# Tuning a nanobody against a C-X-C chemokine

The target is C-X-C motif chemokine 11-like protein from Cyprinidae.

Target sequence: MEVEGQNKFHKGRCLCADKGVDVVLPKNIEKFEIIPPSPSCGKQEIIVTLKSTERKCLNPESKFTQNFIKRALEKI

Starting nanobody, numbered sequentially: QVQLVESGGGLVQAGGSLRLSCAASRRLDSFNIMAWFRQAPGKEREFVAKILIIFDSTTYGDSVKGRFTISRDKGKNTVYLQMDSLKPEDTAVYYCAALGGGRVRVSRNRADYWGQGTQVTVSS

This is the structural model for those sequences.
Amino acid sequence: MEVEGQNKFHKGRCLCADKGVDVVLPKNIEKFEIIPPSPSCGKQEIIVTLKSTERKCLNPESKFTQNFIKRALEKI
Amino acid sequence: QVQLVESGGGLVQAGGSLRLSCAASRRLDSFNIMAWFRQAPGKEREFVAKILIIFDSTTYGDSVKGRFTISRDKGKNTVYLQMDSLKPEDTAVYYCAALGGGRVRVSRNRADYWGQGTQVTVSS
Repeated sequence: MEVEGQNKFHKGRCLCADKGVDVVLPKNIEKFEIIPPSPSCGKQEIIVTLKSTERKCLNPESKFTQNFIKRALEKI
Repeated sequence: QVQLVESGGGLVQAGGSLRLSCAASRRLDSFNIMAWFRQAPGKEREFVAKILIIFDSTTYGDSVKGRFTISRDKGKNTVYLQMDSLKPEDTAVYYCAALGGGRVRVSRNRADYWGQGTQVTVSS
């Protein structure tokens, strides 16, 4: 089983094969999805879709990820 | 179909406390944000507090910071707003709101679900 943080998803239960990348350029992010833990995957997953349409898993524990999510979920 | 139901509102004297509850019809970890807003007659809706579910990270409006606390029970579908040191200007209808899980666009977010509200009245 091959596991990488970019554009490859873990086979089986979780979508992300590893923790994911610690940082991406914020201006390149089009959207993101937060997937809660479930019986099939016990870890929190954060997947971004870039403007290039490429998808990457973000490390939920990185400072970049936490700051990005907090800012993106700030209401206008 | 998501339902949010607020409870715990009422009449209280200034300096007193109230605890509001918001029961959700789904698990809280299926939402990105749970929040409280309030609206007094003739005024625009005001942000009170929010909790970012993934990180249990809380944020407060300037007018309530230090006096109100948002929290949740793990294992329950309920979010709380503990309101202490209440002032007459806290009188309003308080609304529970949620931003659903799933795909979120970076440049635009607004709450997907709203409760019906619960009245809080703080007398002098």

All structures and outcomes here were computed from models of the binding interface, and none was measured.

## CDR3 and the target's strand

The first variant combined F55E, R103Y and A111E. Binder Phe55 had rested on target Gln66 and Ile69, Arg103 lay against the like-charged target Lys31, and Ala111 had no stable contact. It underperformed the starting design in silico, with no reliable pose. Placing a charge beside Ile69 may have hurt, though no mutation was isolated.

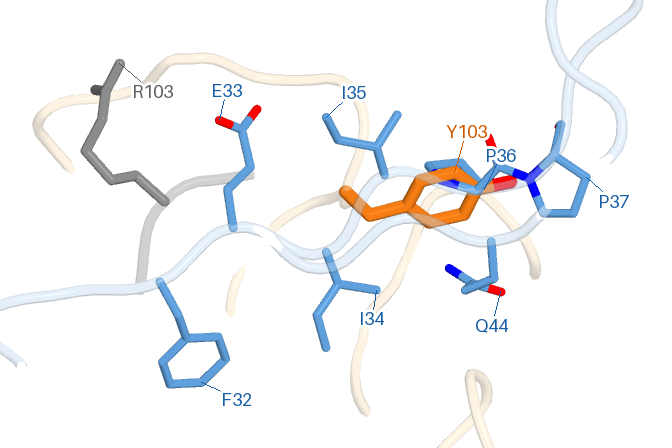
R103Y overlaid on the parent's pose near target Phe32, Glu33 and Ile34, with the old side chain gray, the new one orange and target residues blue. In every panel, a dashed line is a polar contact in that particular model; some don't hold up in repeat predictions, and the text doesn't count them.

The next variant carried S57L, R103E, V106L and N109V. Ser57 had grazed target Lys70, Arg103 faced Lys31, Val106 packed against Ile29, Phe32 and Phe68, and Asn109 skimmed the helix end. It scored far above the start and became the parent. Binder Glu103 formed a salt bridge with target Lys31, despite nearby Glu33. Leu106 added contacts with target Glu30 and Ala72, including a backbone hydrogen bond to Glu30, while Leu57 met target Lys70 and Val109 met Leu73. Charge pairing and fuller packing plausibly shared the credit.

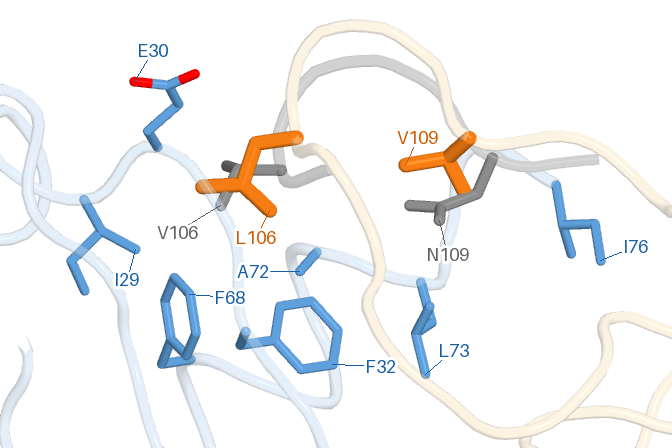
V106L and N109V beside target Ile29, Phe32, Phe68, Ala72 and Leu73.

L57I, E103F, L106F and R110F altered the contact with target Lys70, the Lys31 bridge, the packing around Phe32 and Phe68, and a faint touch on Ile76. The set was predicted to destabilize the complex severely, and no pose was dependable. Losing the bridge and crowding position 106 were both possible causes.

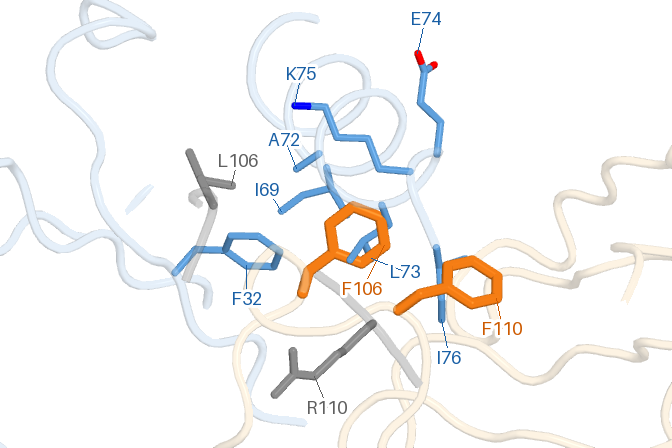
L106F and R110F overlaid on the parent's pose near target Phe32, Leu73 and Ile76.

G102V added a side chain where glycine had brushed target Phe32, Glu33 and Ile34. This variant scored far below the parent and could not be placed with confidence. The loop probably needed glycine's small size or unusual backbone freedom.

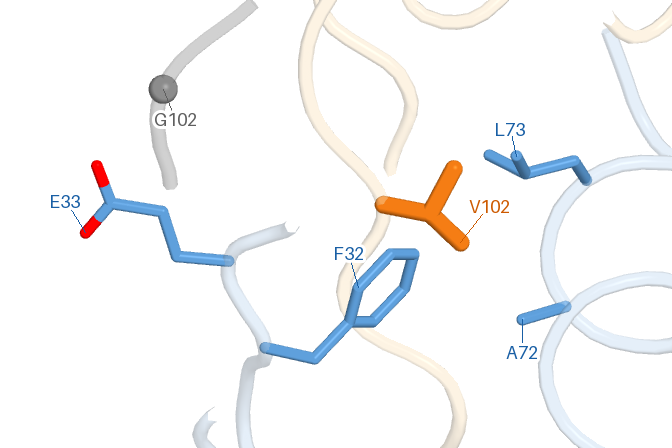
G102V overlaid on the parent's pose near target Phe32, Glu33 and Leu73.

## Contacts along the target's helix

K50R changed a CDR2 lysine that hydrogen-bonded to the backbone of target Leu73 and Glu74 and lay against Ile76. It was predicted to impair binding greatly, leaving the pose uncertain. Since the charge was conserved, lysine's compact amino group likely fitted the helix end better than arginine's broad guanidinium.

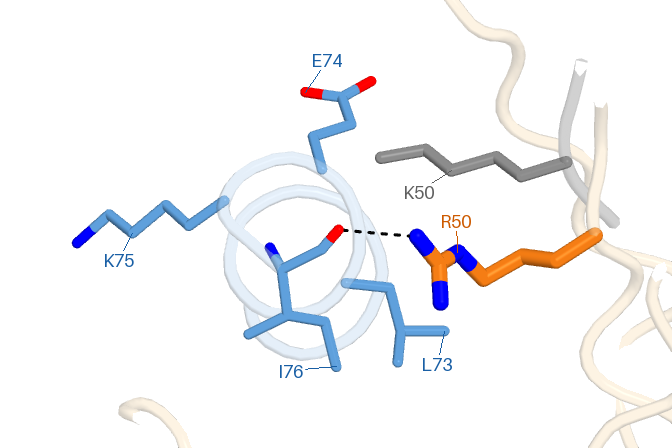
K50R beside target Leu73, Glu74, Lys75 and Ile76.

S30D, L57S and R110E came together. Ser30 had no lasting contact, Leu57 leaned on target Lys70, and Arg110 just reached Ile76. The variant outperformed the parent in silico and replaced it. None of the new side chains made substantial contact. Elsewhere, binder Leu106 gained a backbone hydrogen bond to target Lys75 and Val109 packed against that residue, while Lys50 left Ile76. Added negative charge may have suited the lysine-rich target, and Leu57 appeared dispensable.

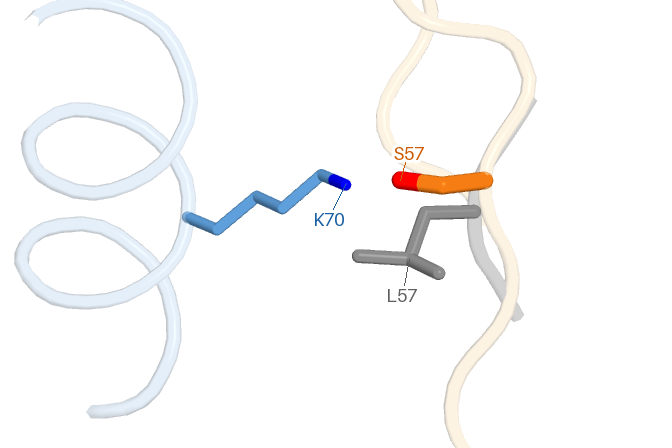
L57S beside target Lys70.

K50W put an aromatic ring in place of the lysine bonded to the backbone of target Leu73 and Glu74. It scored below the parent. Trp50 lay against target Lys70 and Glu74 but made neither hydrogen bond. Binder Ala111 reached Ile76, while Leu52, Leu99 and Leu106 each lost a contact. The new packing apparently could not repay these losses.

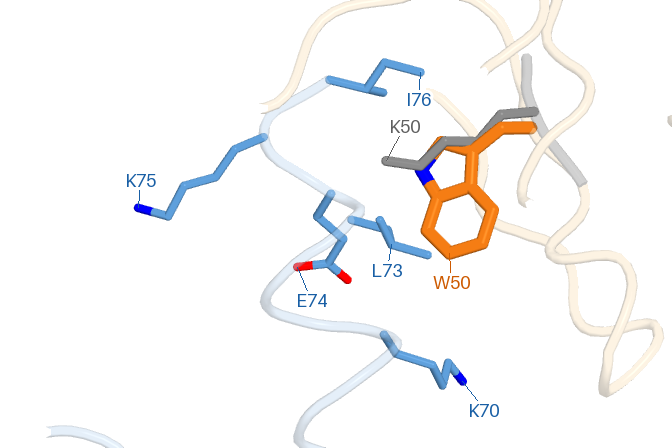
K50W beside target Lys70, Leu73 and Glu74.

Another variant joined I33L, L52A, S57R and L99Y. Ile33 had touched target Leu73 and Ile76, Leu52 covered Ile69, Lys70 and Leu73, Ser57 grazed Lys70, and Leu99 met Ile76. It fell far short of the parent in silico, with no trustworthy pose. Alanine may have left a cavity, and arginine may have repelled Lys70.

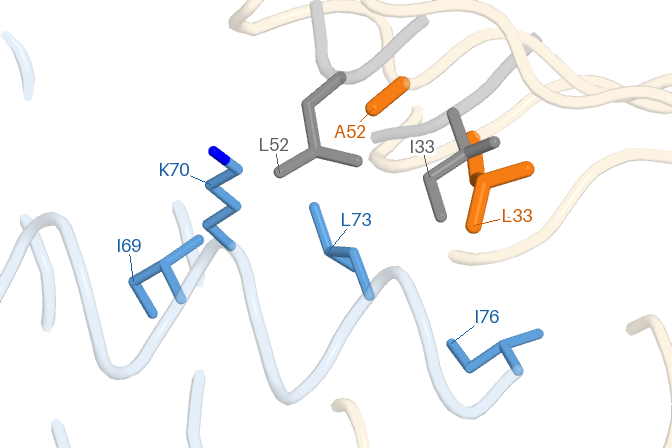
I33L and L52A beside target Ile69, Lys70, Leu73 and Ile76.

I33V alone shortened the CDR1 side chain touching target Leu73 and Ile76. It was predicted to improve binding and became the parent. Binder Val33 kept Leu73 and gave up Ile76. The contacts did not explain the gain, though relief of crowding was possible.

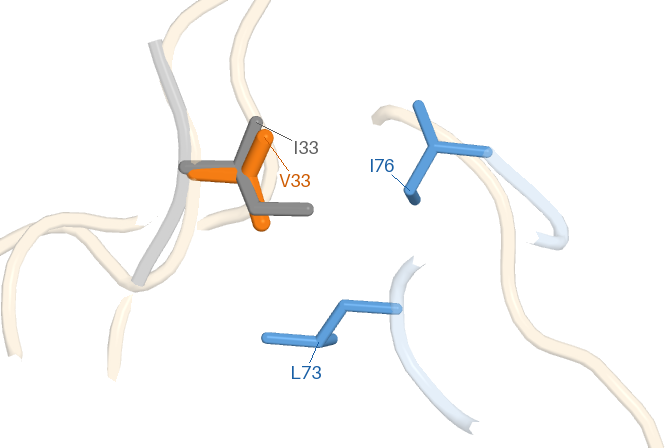
I33V beside target Leu73 and Ile76.

## Across strand and helix

D29E, V104L and E110D each lengthened or shortened a side chain by one carbon. Asp29 and Glu110 had only skimmed target Pro36 and Ile76, while Val104 packed and paired its backbone with Phe32. Together they were predicted to destabilize the complex markedly. Leu104 kept both interactions, Glu29 still grazed Pro36, and Asp110 drifted out of contact. Target Ile76 traded binder Phe37 and Leu99 for Val33 and Lys50, and Leu106 stopped packing against target Glu30, suggesting a shifted fit.

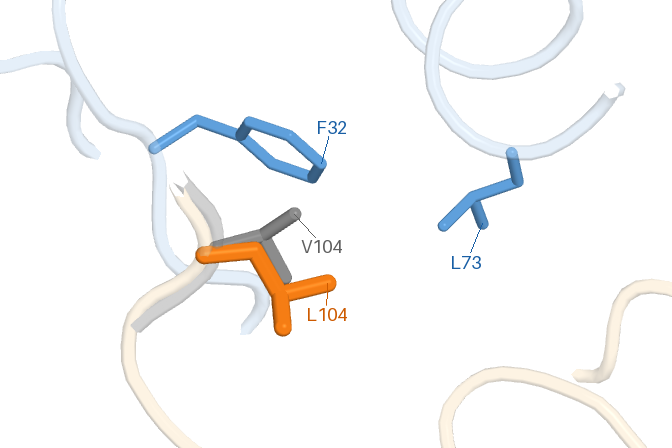
V104L beside target Phe32 and Leu73.

L52Q, S57W and E103F replaced a leucine on target Lys70 and Leu73, a serine near Lys70, and the glutamate bridging to Lys31. The variant scored far below the parent. Trp57 spread over target Gln66, Ile69 and Lys70, and Phe103 over Lys31, Phe32 and Glu33. However, the bridge vanished, Gln52 kept only Leu73, and binder Lys50 lost its bond to Glu74. Broader packing seemed a poor substitute for specific polar interactions.

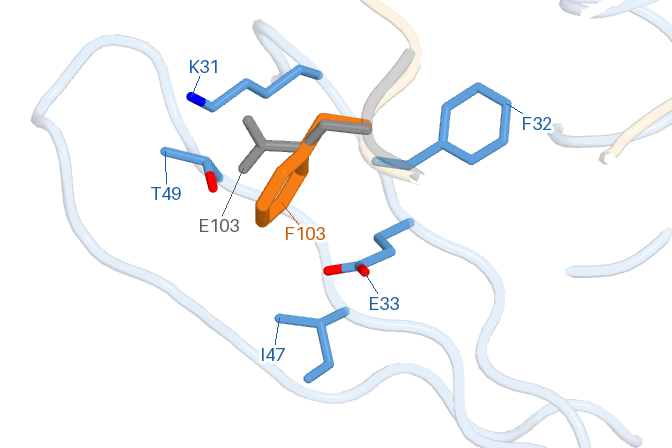
E103F beside target Lys31, Phe32 and Glu33.

Next came N32I, F55N and V109E. Asn32 had lightly touched target Ile34 and Leu73, Phe55 covered Gln66, Ile69 and Lys70, and Val109 rested on Lys75 and Ile76. This combination heavily underperformed in silico and gave no credible pose. Making two hydrophobic contact residues polar was a likely cause.

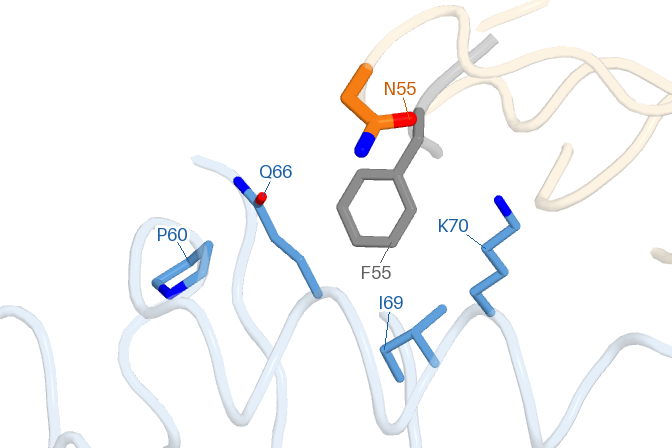
F55N beside target Gln66, Ile69 and Lys70.

L52R, E103L and V104L changed the residues on target Lys70 and Leu73, on Lys31, and on Phe32. A large loss of binding was predicted, and the pose was unresolved. The bridging acid was gone, and binder Arg52 would have brought positive charge toward target Lys70. Either could have contributed.

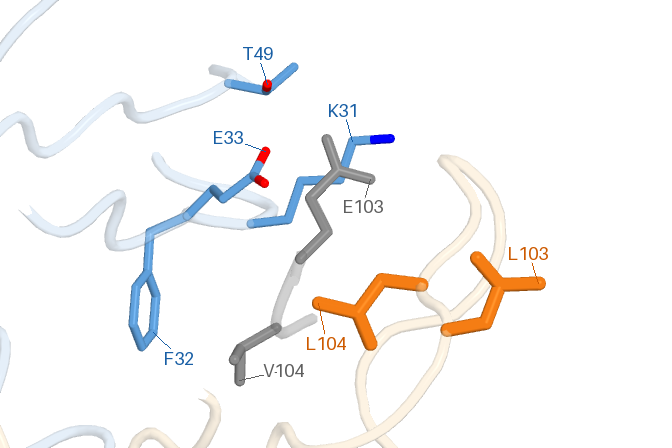
V104L and E103L overlaid on the parent's pose near target Lys31, Phe32 and Glu33.

N32I, K50N, I54S and V104I were tested together. Asn32 had grazed target Ile34 and Leu73, Lys50 bonded to the helix end, Ile54 nestled among Ile34, Gln44 and Ile46, and Val104 paired with Phe32. The result scored far below the parent. Binder Ile32 packed against target Ile34 and Ile104 kept the pairing, but Asn50 bonded only to Leu73 and Ser54 scarcely reached Gln44. Weaker anchoring at both CDR2 sites probably outweighed the added contact.

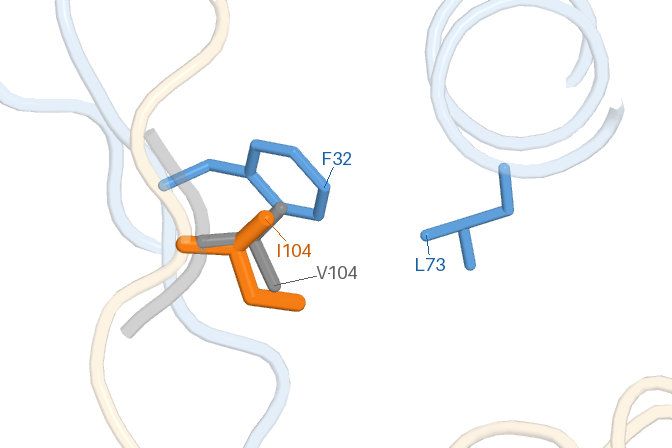
V104I beside target Phe32 and Leu73.

K50F, V104I and R105H altered the bonds to target Leu73 and Glu74, the Phe32 contact, and a salt bridge to Glu30. They were predicted to impair binding sharply. Phe50 packed against target Ile69, Lys70 and Leu73 without hydrogen bonds, Ile104 held Phe32, and His105 touched only Lys31. Binder Asn32 and Phe47 gained contacts as Leu52, Ile54 and Phe55 lost some. Removing two polar anchors plausibly let the nanobody shift.

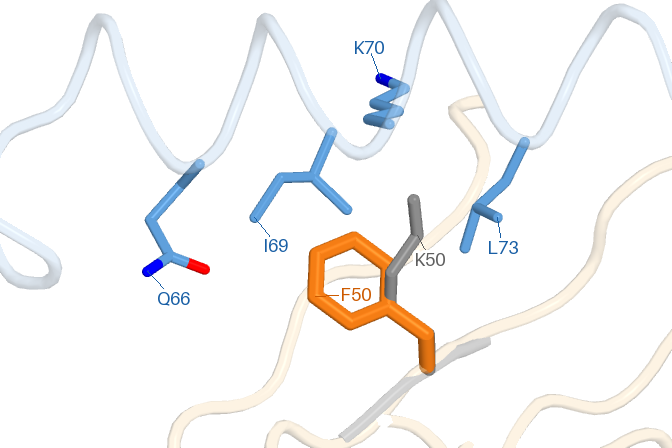
K50F, with the parent overlaid on the new pose, beside target Ile69, Lys70 and Leu73.

V33L, E103R and L106V changed the valine on target Leu73, the glutamate paired with Lys31, and the leucine reaching Ile29, Phe32 and Phe68. The variant underperformed the parent in silico. Binder Leu33 added target Ile76, Arg103 bridged to Glu33 but approached target Arg55, and Val106 lost Ile29 while keeping its backbone bonds. All three restored or resembled starting residues, consistent with the earlier gains, though their separate effects remained unknown.

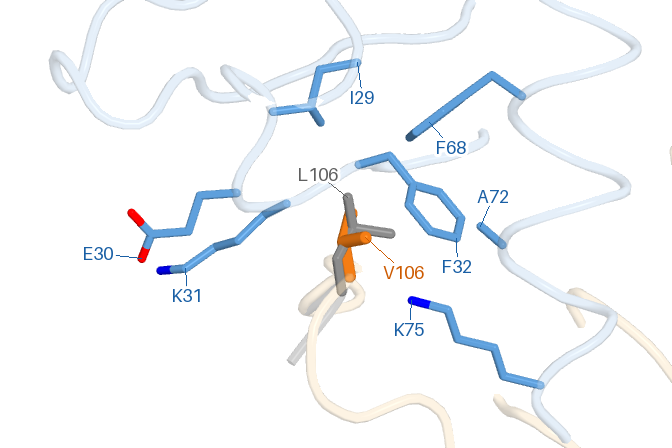
L106V beside target Ile29, Glu30, Phe32 and Phe68.

## The whole interface

The best design carried S30D, I33V, R103E, V106L, N109V and R110E, with Ser57 restored. It scored far above the start and had a confidently predicted interface.

Final sequence: QVQLVESGGGLVQAGGSLRLSCAASRRLDDFNVMAWFRQAPGKEREFVAKILIIFDSTTYGDSVKGRFTISRDKGKNTVYLQMDSLKPEDTAVYYCAALGGGEVRLSRVEADYWGQGTQVTVSS

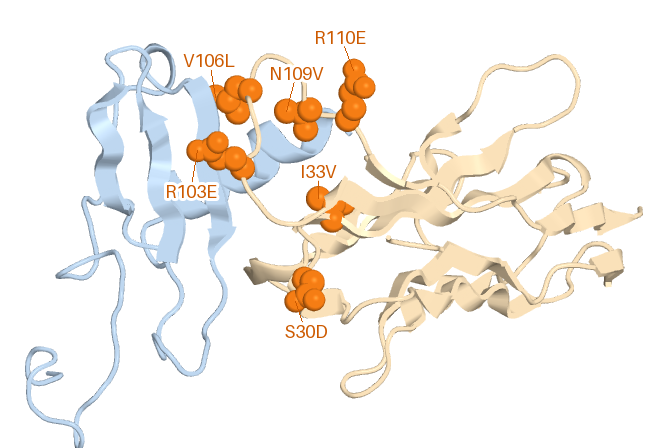
The final complex, with the target pale blue, the binder pale orange and side chains differing from the start as orange spheres.

Along the target's strand, the predictions favored a CDR3 with glycine at 102, glutamate at 103 for target Lys31, and arginine at 105 for Glu30. Binder Val104 and Leu106 supplied backbone pairing and aliphatic packing around target Phe32, with leucine also reaching Ile29 and Phe68.

On the helix, they favored binder Lys50, bonded to the backbone of target Leu73 and Glu74, and the smaller Val33 against Leu73. Hydrophobic Leu52 and Phe55 covered the helix face, Ile54 met target Ile34 and Ile46, and Phe37, Leu99 and Val109 surrounded Ile76.

The clearest changes to avoid, supported by single mutations, were replacing Lys50 or enlarging Gly102. Combined mutations also argued against making the hydrophobic contacts polar, enlarging Val104, or trading salt bridges for aromatic bulk. For this target, the predictions favored matched charges, intact hydrogen bonds and snug side chains over simply adding contact.